# Mutations in a nanobody designed against actin-depolymerizing factor 5

The target was actin-depolymerizing factor 5 from Mesangiospermae.

Target sequence: MAMAYKMATEGMNVKEECQRWFMEMKWKKVHRFVVYKIDERSRAVLVDKVGGPGEGYEELVAALPTDDCRYAVFDFDFVTVDNCQKSKIFFIAWSPTASRIRAKILYATSKQGLRRVLDGVHYEVQATDSSEMGYDVIRGRAQ

Starting nanobody, numbered sequentially along the chain: QVQLQESGGGLVQAGGSLRLSCAASGNVDEINSMGWYRQAPGKEREFVAAIDNVGLTLYADSVKGRFTISRDNAKNTVYLQMNSLKPEDTAVYYCASSGSKYWGQGTQVTVSS

Modelled complex:
């Protein structure tokens, strides 16, 4: 456990595609979310899914497995009380109760490595089910 | 507050080159990535290129292979090298920060046939 934990935090490779799709989301505004996963064999964080054009919150929730961990970023658009259109980027650490304990530990210890390359995240959400990342929770955080 | 100042626009014949610069000043620690958009008369603003704080670049398909974005962190300046210019590249080019919080005033690029 201790050696595996140390290796996971020091040796986890974040694939360039993770940064590239995050940049796509931020700058091109065609894709509203990116889902990431860890491949234990290669010791890498890689892209699991990119939201298609027109896909949003509901599709993101549908892409999160009920029995495994993921990370995700989501571009939340809203209008302020003074009618300004704004965008806030949420980082979601998805860790459902049914996921394996080794996965929960691996994702918790690897999170900072991914966060380091995802420049410009505004808020972080830790969720064990979809209610903890519900639209009203996200909206409340953004305002 | 951050100020973004573009320079390097102008008139060039098709096939020619221009280099745009965008210098950031003020509270530059607020900026994490910078990029370029362009807007031709009567058209929607479109993304051109962006570069993040560790040097990862992103390009619109219409400019890939012809345009190169780079940055000089010591000068807080981003450059857009535009080669093999086409009349379709004629537009006002705007420098922007991530999230479009800060914008330059724009620099005109005109490509004659």
């Amino acid at each position: 456990m201790a050696m595996a934990y140390k290796m996971a935090t020091e040796g986890m490779n974040v694939k360039e595609e993770c940064q590239r799709w995050f940049m796509e989301m931020k700058w091109k505004k065609v894709h509203r979310f990116v889902v990431y996963k860890i491949d234990e064999r290669s010791r890498a964080v890689l892209v699991d899914k990119v939201g298609g054009p027109g896909e949003g919150y509901e599709e993101l929730v549908a892409a999160l497995p009920t029995d495994d961990c993921r990370y995700a970023v989501f571009d939340f658009d809203f209008v302020t009380v003074d009618n300004c259109q704004k965008s806030k980027i949420f980082f979601i650490a998805w860790s459902p109760t049914a996921s394996r304990i080794r996965a929960k530990i691996l994702y918790a210890t690897s999170k900072q490595g991914l966060r380091r390359v995802l420049d410009g995240v505004h808020y972080e959400v830790q969720a064990t089910d979809s209610s903890e990342m519900g639209y009203d929770v996200i909206r409340g955080r953004a305002q | 507050q951050v100020q973004l100042q573009e320079s390097g626009g102008g008139l060039v014949q098709a096939g020619g080159s221009l280099r745009l610069s965008c210098a950031a000043s003020g509270n530059v620690d607020e900026i994490n990535s910078m990029g370029w958009y362009r807007q031709a008369p009567g058209k929607e603003r479109e993304f051109v290129a962006a570069i993040d704080n560790v040097g990862l670049t992103l390009y619109a398909d219409s400019v890939k292979g012809r345009f190169t974005i780079s940055r000089d962190n010591a000068k807080n300046t981003v450059y857009l090298q535009m080669n093999s210019l086409k009349p379709e590249d004629t537009a006002v080019y705007y420098c922007a920060s991530s999230g479009s919080k800060y914008w330059g005033q724009g620099t005109q690029v005109t490509v004659s046939s």

All structures and changes in binding described here were predicted by computation, and none was measured.

## Round 1. S33I/L56I

In the starting nanobody, the first reference, S33 in CDR1 lightly touched target K26, W27 and D119, while L56 in CDR2 lay against target E16, Q19 and R20. With S33I/L56I, predicted binding was much weaker. No reliable complex emerged, leaving the cause uncertain, though a branched isoleucine may have been too bulky for position 33.

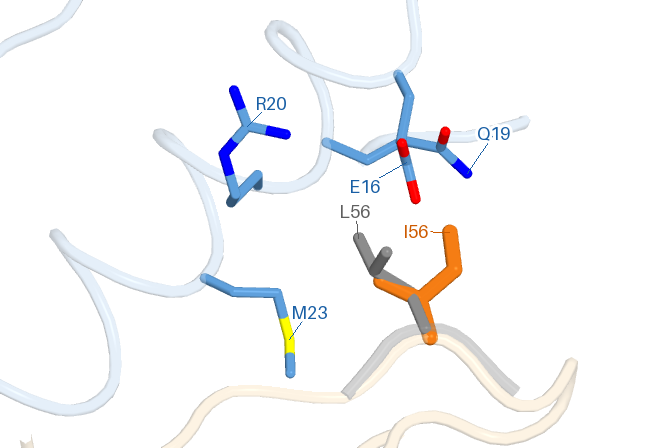
L56I near target E16, Q19, R20 and M23, overlaid on the earlier pose, with the old side chain gray, the new one orange and target residues blue. In every panel, a dashed line is a polar contact in that particular model; the text counts only contacts that most of the models share.

## Round 2. N32R/G35I

N32R/G35I changed two CDR1 residues: N32, which rested on target D119, and G35, which grazed target W27. Predicted binding fell sharply, and the nanobody could not be placed with confidence. Arginine should complement an aspartate, so crowding by a side chain at position 35 was one plausible explanation.

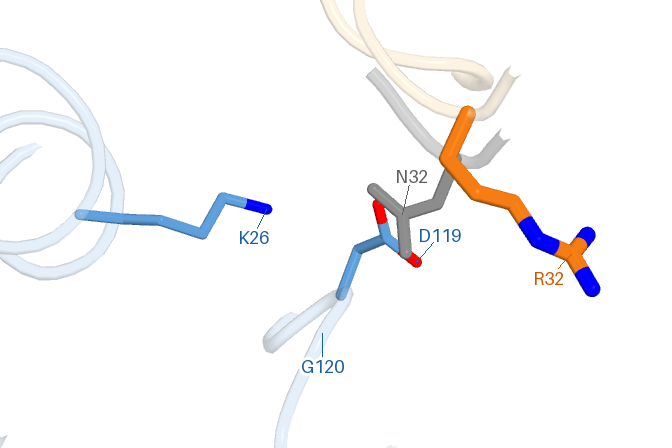
N32R with target K26, D119 and G120.

## Round 3. G35D/L56F

G35D/L56F replaced the glycine beside target W27 and the leucine lying on target E16, Q19 and R20. The pair gave far weaker predicted binding and no dependable structure. Burying a carboxylate beside a tryptophan could have been costly, although the two mutations were not separated.

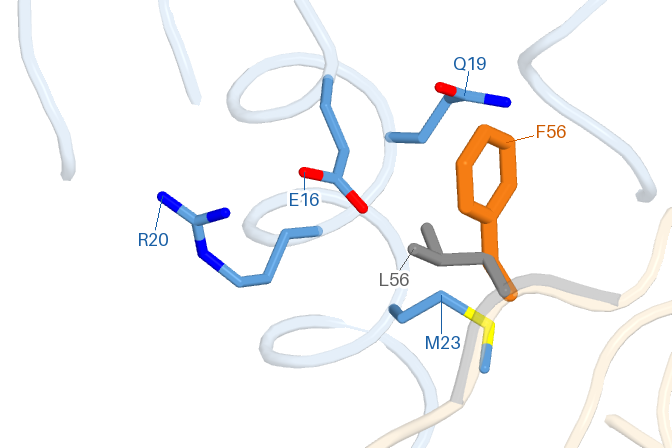
L56F overlaid on the earlier pose, with target E16, Q19, R20 and M23.

## Round 4. S33L/L56W

S33L/L56W enlarged both the serine near target K26, W27 and D119 and the leucine on the target helix bearing E16, Q19 and R20. Binding was predicted to be much weaker. The pose was too uncertain to interpret, and either larger side chain might have hindered a close approach.

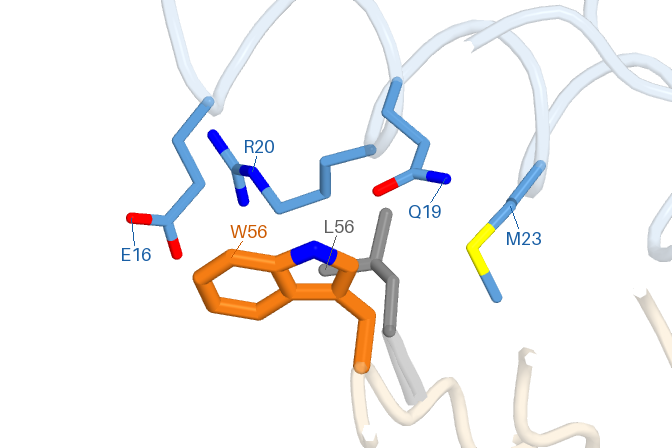
L56W with target E16, Q19, R20 and M23.

## Round 5. S33L/S98D

S33L/S98D altered two serines around target W27, which S33 brushed and S98, in CDR3, contacted more fully. A large loss of predicted binding followed, with no trustworthy pose. Added bulk or charge around the indole ring may have been responsible.

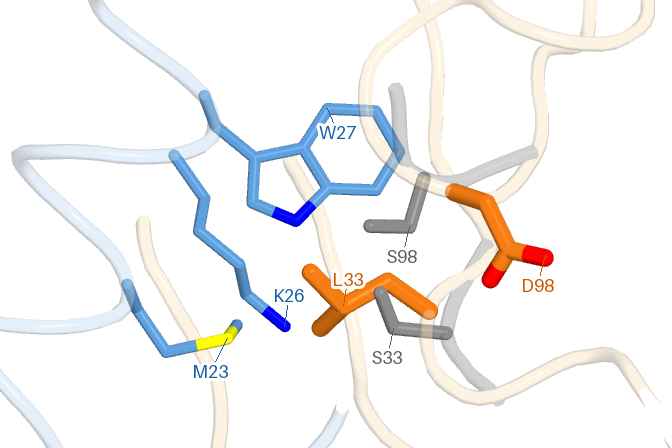
S33L/S98D overlaid on the earlier pose, with target M23, K26 and W27.

## Round 6. L56I/S97D/S98Y

L56I/S97D/S98Y changed the leucine on target E16, Q19 and R20 and two CDR3 serines, S97 at the edge of target W27 and S98 against it. Predicted binding was weaker, so the starting design remained the reference.

Y98 reached target K26, W27, I89 and H122, and binder S33 gained a hydrogen bond to target K26. However, I56 kept only target Q19, and D97 scarcely met W27. Reduced helix coverage or an unpaired charge may have outweighed the tyrosine's extra contacts.

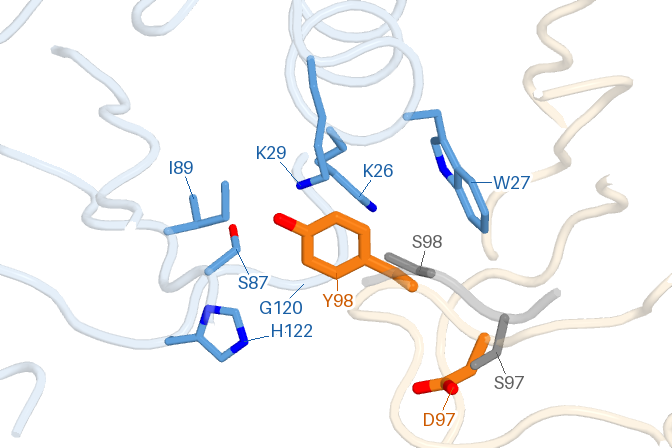
S97D/S98Y with target K26, W27, K29, S87, I89, G120 and H122.

## Round 7. V54L/G99N

V54L/G99N replaced a CDR2 valine that only skimmed target Q19 and a CDR3 glycine with no stable partner. Predicted binding became stronger, and the variant became the reference.

L54 settled against target V117, while N99 contacted and hydrogen-bonded to target H122. Binder N32 and S33 both gained hydrogen bonds to target K26, and S33 also met target M23. Leucine's longer hydrophobic reach and the added polar contacts could each have contributed.

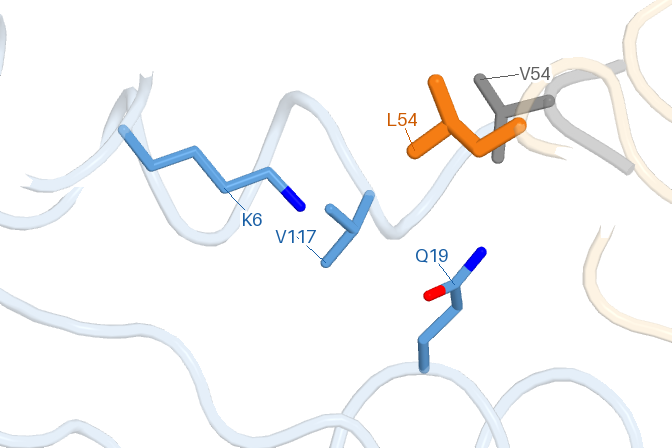
V54L with target K6, Q19 and V117.

## Round 8. L56E/Y59T

L56E/Y59T acted on CDR2, where L56 covered target E16, Q19, R20 and M23 and the Y59 backbone hydrogen-bonded to target K28. The variant had much weaker predicted binding. The nanobody adopted another pose, with E56 against target I101 and T59 lacking a consistent contact. Glutamate probably made a poor substitute for a hydrophobic group between target E16 and M23.

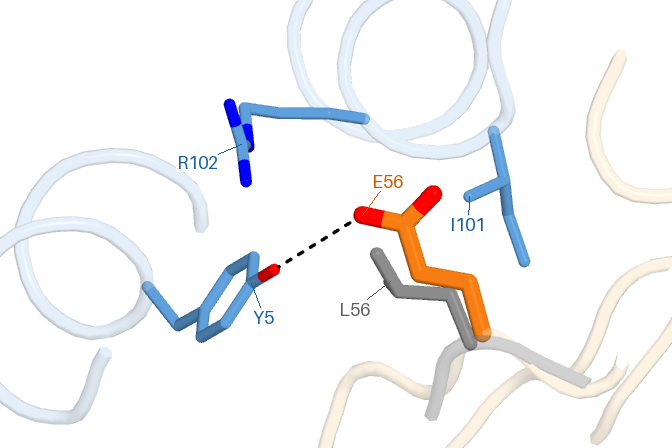
L56E with target Y5, I101 and R102, the old binder superimposed on the new pose.

## Round 9. N32S/K101N

N32S/K101N shortened N32, which hydrogen-bonded to target K26 and leaned on D119, and replaced a CDR3 lysine that made no lasting contact. Predicted binding was stronger, and both mutations were carried forward.

S32 kept the contact with target D119, binder N53 gained one, and N101 lightly touched target Q85. Binder S98 lost its contact with target K26, and N99 its hydrogen bond to target H122. These exchanges did not clearly explain the gain, though a smaller residue 32 may have eased the fit around D119.

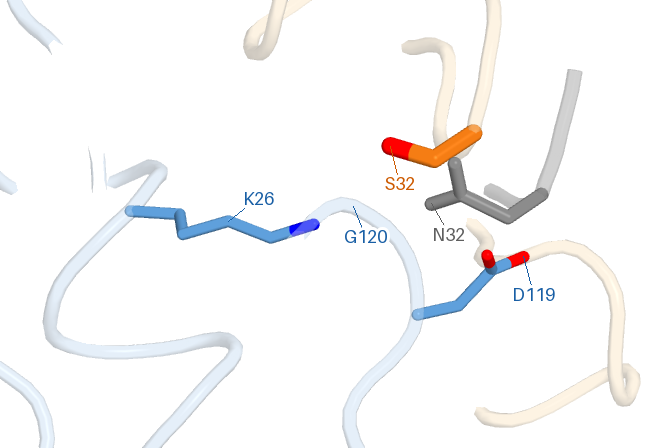
N32S with target K26, D119 and G120.

## Round 10. S33Y/S97V

S33Y/S97V replaced S33, which now contacted target M23 and W27 and hydrogen-bonded to K26 and W27, and S97, still marginal to W27. Predicted binding weakened greatly.

Y33 spread over target F22, M23, K26, W27 and D119 and bonded to the D119 backbone, while V97 found no regular partner. The serine's hydrogen bonds disappeared, and binder D52, N53 and L54 lost their packing against target M23, D119 and V117, respectively. The ring seemingly gained its contacts by displacing CDR2.

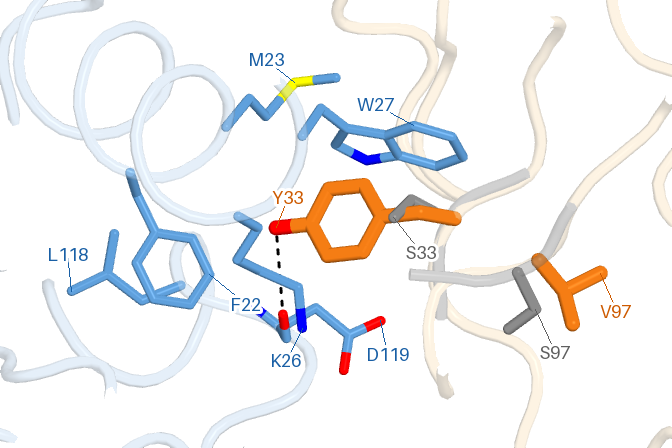
S33Y/S97V with target F22, M23, K26, W27, L118 and D119.

## Round 11. S32P/L54I

S32P/L54I changed the residues resting on target D119 and V117, respectively. The result was weaker predicted binding.

P32 only grazed target D119, and I54 left V117 for a faint contact with Q19. Binder S33 traded its packing on target M23 and W27, and its bond to W27, for hydrogen bonds to D119, while binder S98 regained target K26. Proline may have reshaped CDR1, and isoleucine, branched near the backbone like the original valine, apparently could not match leucine's reach.

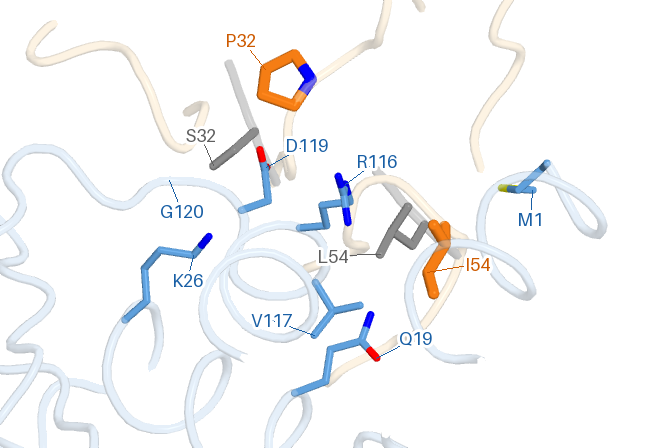
S32P/L54I with target Q19, K26, R116, V117 and D119.

## Round 12. S32R/S98G

S32R/S98G lengthened the residue on target D119 and removed a side chain at the fringe of target W27. Predicted binding dropped steeply.

R32 contacted target D119 without forming a salt bridge, and G98 merely brushed target K26 and W27. Binder N53 lost its hydrogen bond and packing with D119, and S33 lost target M23. Arginine here may have disturbed its neighbours without supplying a compensating charge pair.

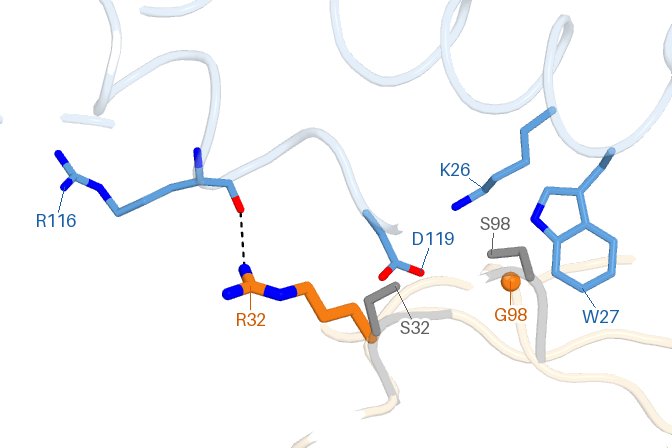
S32R/S98G with target K26, W27, R116 and D119, the old binder superimposed on the new pose.

## Round 13. N53Q/L56W/N99I

N53Q/L56W/N99I altered N53, hydrogen-bonded to target D119; L56, lying on target Q19, R20 and M23; and N99, loosely touching target K26, S87, G120 and H122. Together they made predicted binding much weaker.

Q53 stayed against target D119 but lost the bond, and W56 shifted to target M3, E16 and Q19. I99 had no persistent contact, and binder S33 lost target M23. Losing both the polar link and the coverage of M23 was a likely cause.

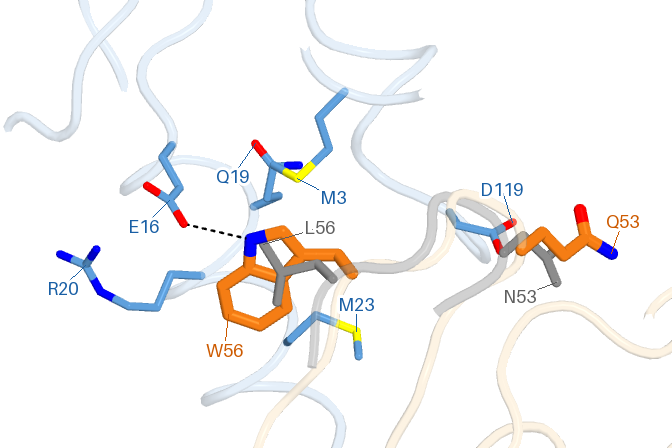
N53Q/L56W with target M3, E16, Q19, R20, M23 and D119.

## Round 14. I51L/T57I

I51L/T57I changed two CDR2 residues: I51, in slight contact with target M23, and T57, whose backbone hydrogen-bonded to target R20. Binding was predicted to be weaker.

L51 remained peripheral to M23, and I57 lost the bond to R20. Binder N53 gained a backbone hydrogen bond to target D119, but S33 lost target M23. The changes in backbone bonding suggested an unfavorable shift of the loop.

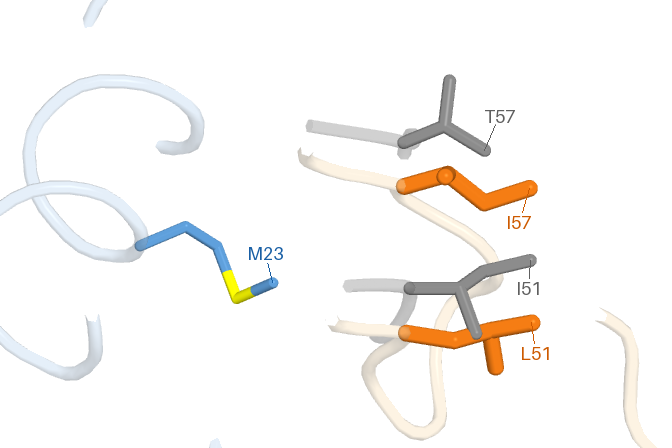
I51L/T57I with target M23.

## Round 15. N53R/L56F/S97G

N53R/L56F/S97G replaced the asparagine bonded to target D119, the leucine on target Q19, R20 and M23, and the serine bordering target W27. Stronger predicted binding made this variant the reference.

R53 formed a salt bridge and a backbone hydrogen bond with target D119, F56 covered target E16 as well as Q19, R20 and M23, and G97 stayed marginal to W27. Binder D52 also came against D119, a meeting of like charges that the arginine may have offset. The salt bridge and broader helix coverage were both plausible contributors. That F56 was accommodated here pointed to G35D as the likelier problem in round 3.

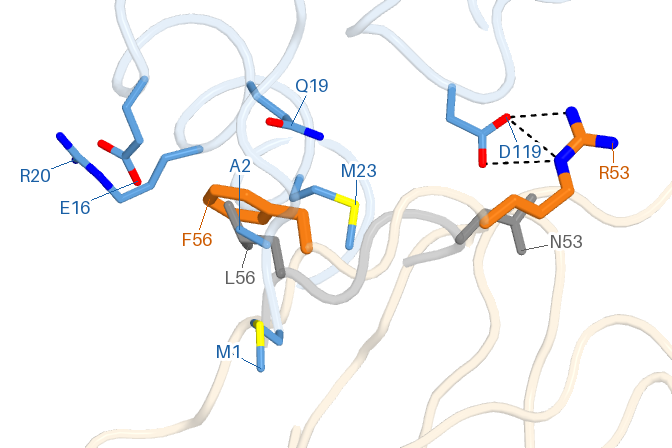
N53R/L56F with target E16, Q19, R20, M23 and D119.

## Round 16. A50Y/G55Y

A50Y/G55Y put two tyrosines into CDR2, where A50 sat against target W27 and G55 had no sustained contact. Predicted binding was far weaker, and no credible complex was obtained. A ring at position 50 may have taken the space needed by W27, or losing the glycine may have strained the loop.

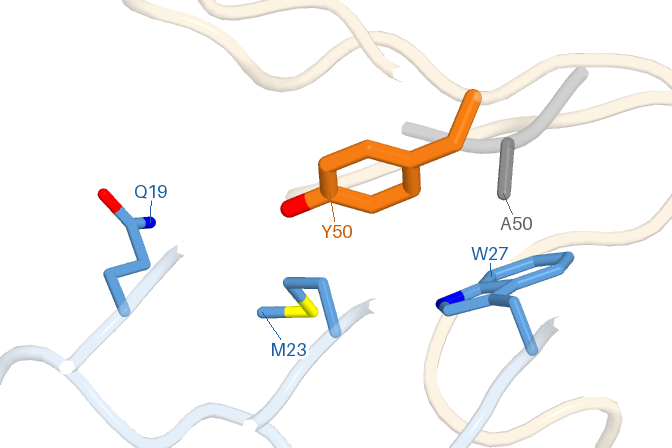
A50Y with target Q19, M23 and W27.

## Round 17. G35N/D52E

G35N/D52E changed the glycine beside target W27 and the CDR2 aspartate that hydrogen-bonded to target Q19 and contacted M23 and D119. This pair greatly weakened predicted binding.

N35 pressed against target W27. E52 kept target M23, formed a salt bridge with K26 and bonded to W27, but remained near the like charge of D119. Binder S32 lost target D119, and S33 lost both target M23 and its bond to K26. The new interactions probably came at the expense of the existing CDR1 fit.

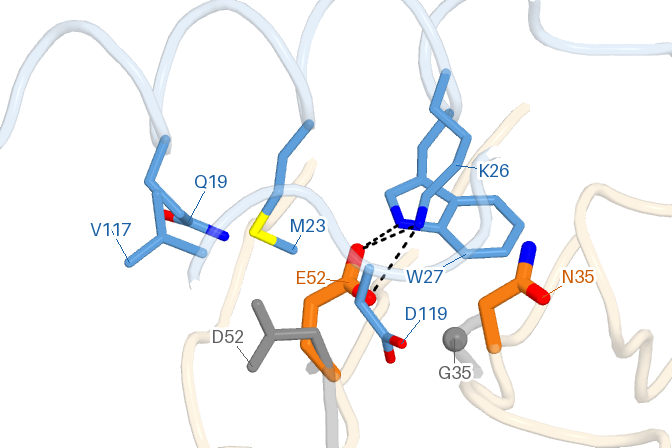
G35N/D52E with target Q19, M23, K26, W27, V117 and D119.

## The final design and the target's preferences

The best design was that of round 15, carrying N32S/N53R/V54L/L56F/S97G/G99N/K101N. Its predicted binding was much stronger than that of the starting nanobody, and its interface was modelled with confidence.

Final sequence: QVQLQESGGGLVQAGGSLRLSCAASGNVDEISSMGWYRQAPGKEREFVAAIDRLGFTLYADSVKGRFTISRDNAKNTVYLQMNSLKPEDTAVYYCAGSNSNYWGQGTQVTVSS

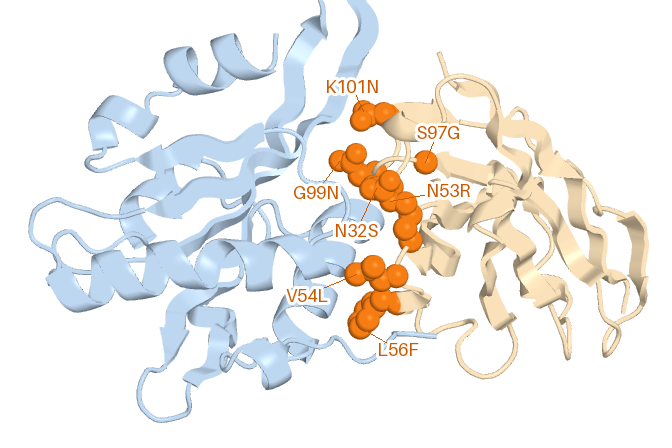
The final complex, with the target pale blue, the binder pale orange and side chains that differ from the start shown as orange spheres.

Because mutations always came in groups, preferences at single positions remain inferences. The predictions favored a binder that enclosed target W27 with the framework aromatics Y37 and F47 and the small residues S33, A50 and A96. Binder S33 hydrogen-bonded to target K26 and W27, and Y37 to the W27 backbone. Along the target helix, hydrophobic F56 covered E16, Q19, R20 and M23, and L58 covered M23, E24 and K28, while binder D52 bonded to target Q19.

Around target D119, the favored arrangement was a small serine at binder position 32 and a positively charged arginine at 53, with leucine at 54 reaching target V117. In CDR3, polar N99 lay against target K26 and bonded through its backbone to K29, and N101 bonded to the backbone of target S87.

The predictions disfavored variants with larger residues at binder positions 33, 35 or 50, proline or arginine at 32, isoleucine at 54, or isoleucine, glutamate or tryptophan at 56. Above all, they favored leaving room for target W27 and adding contacts around it that preserved the fit of CDR1 and CDR2.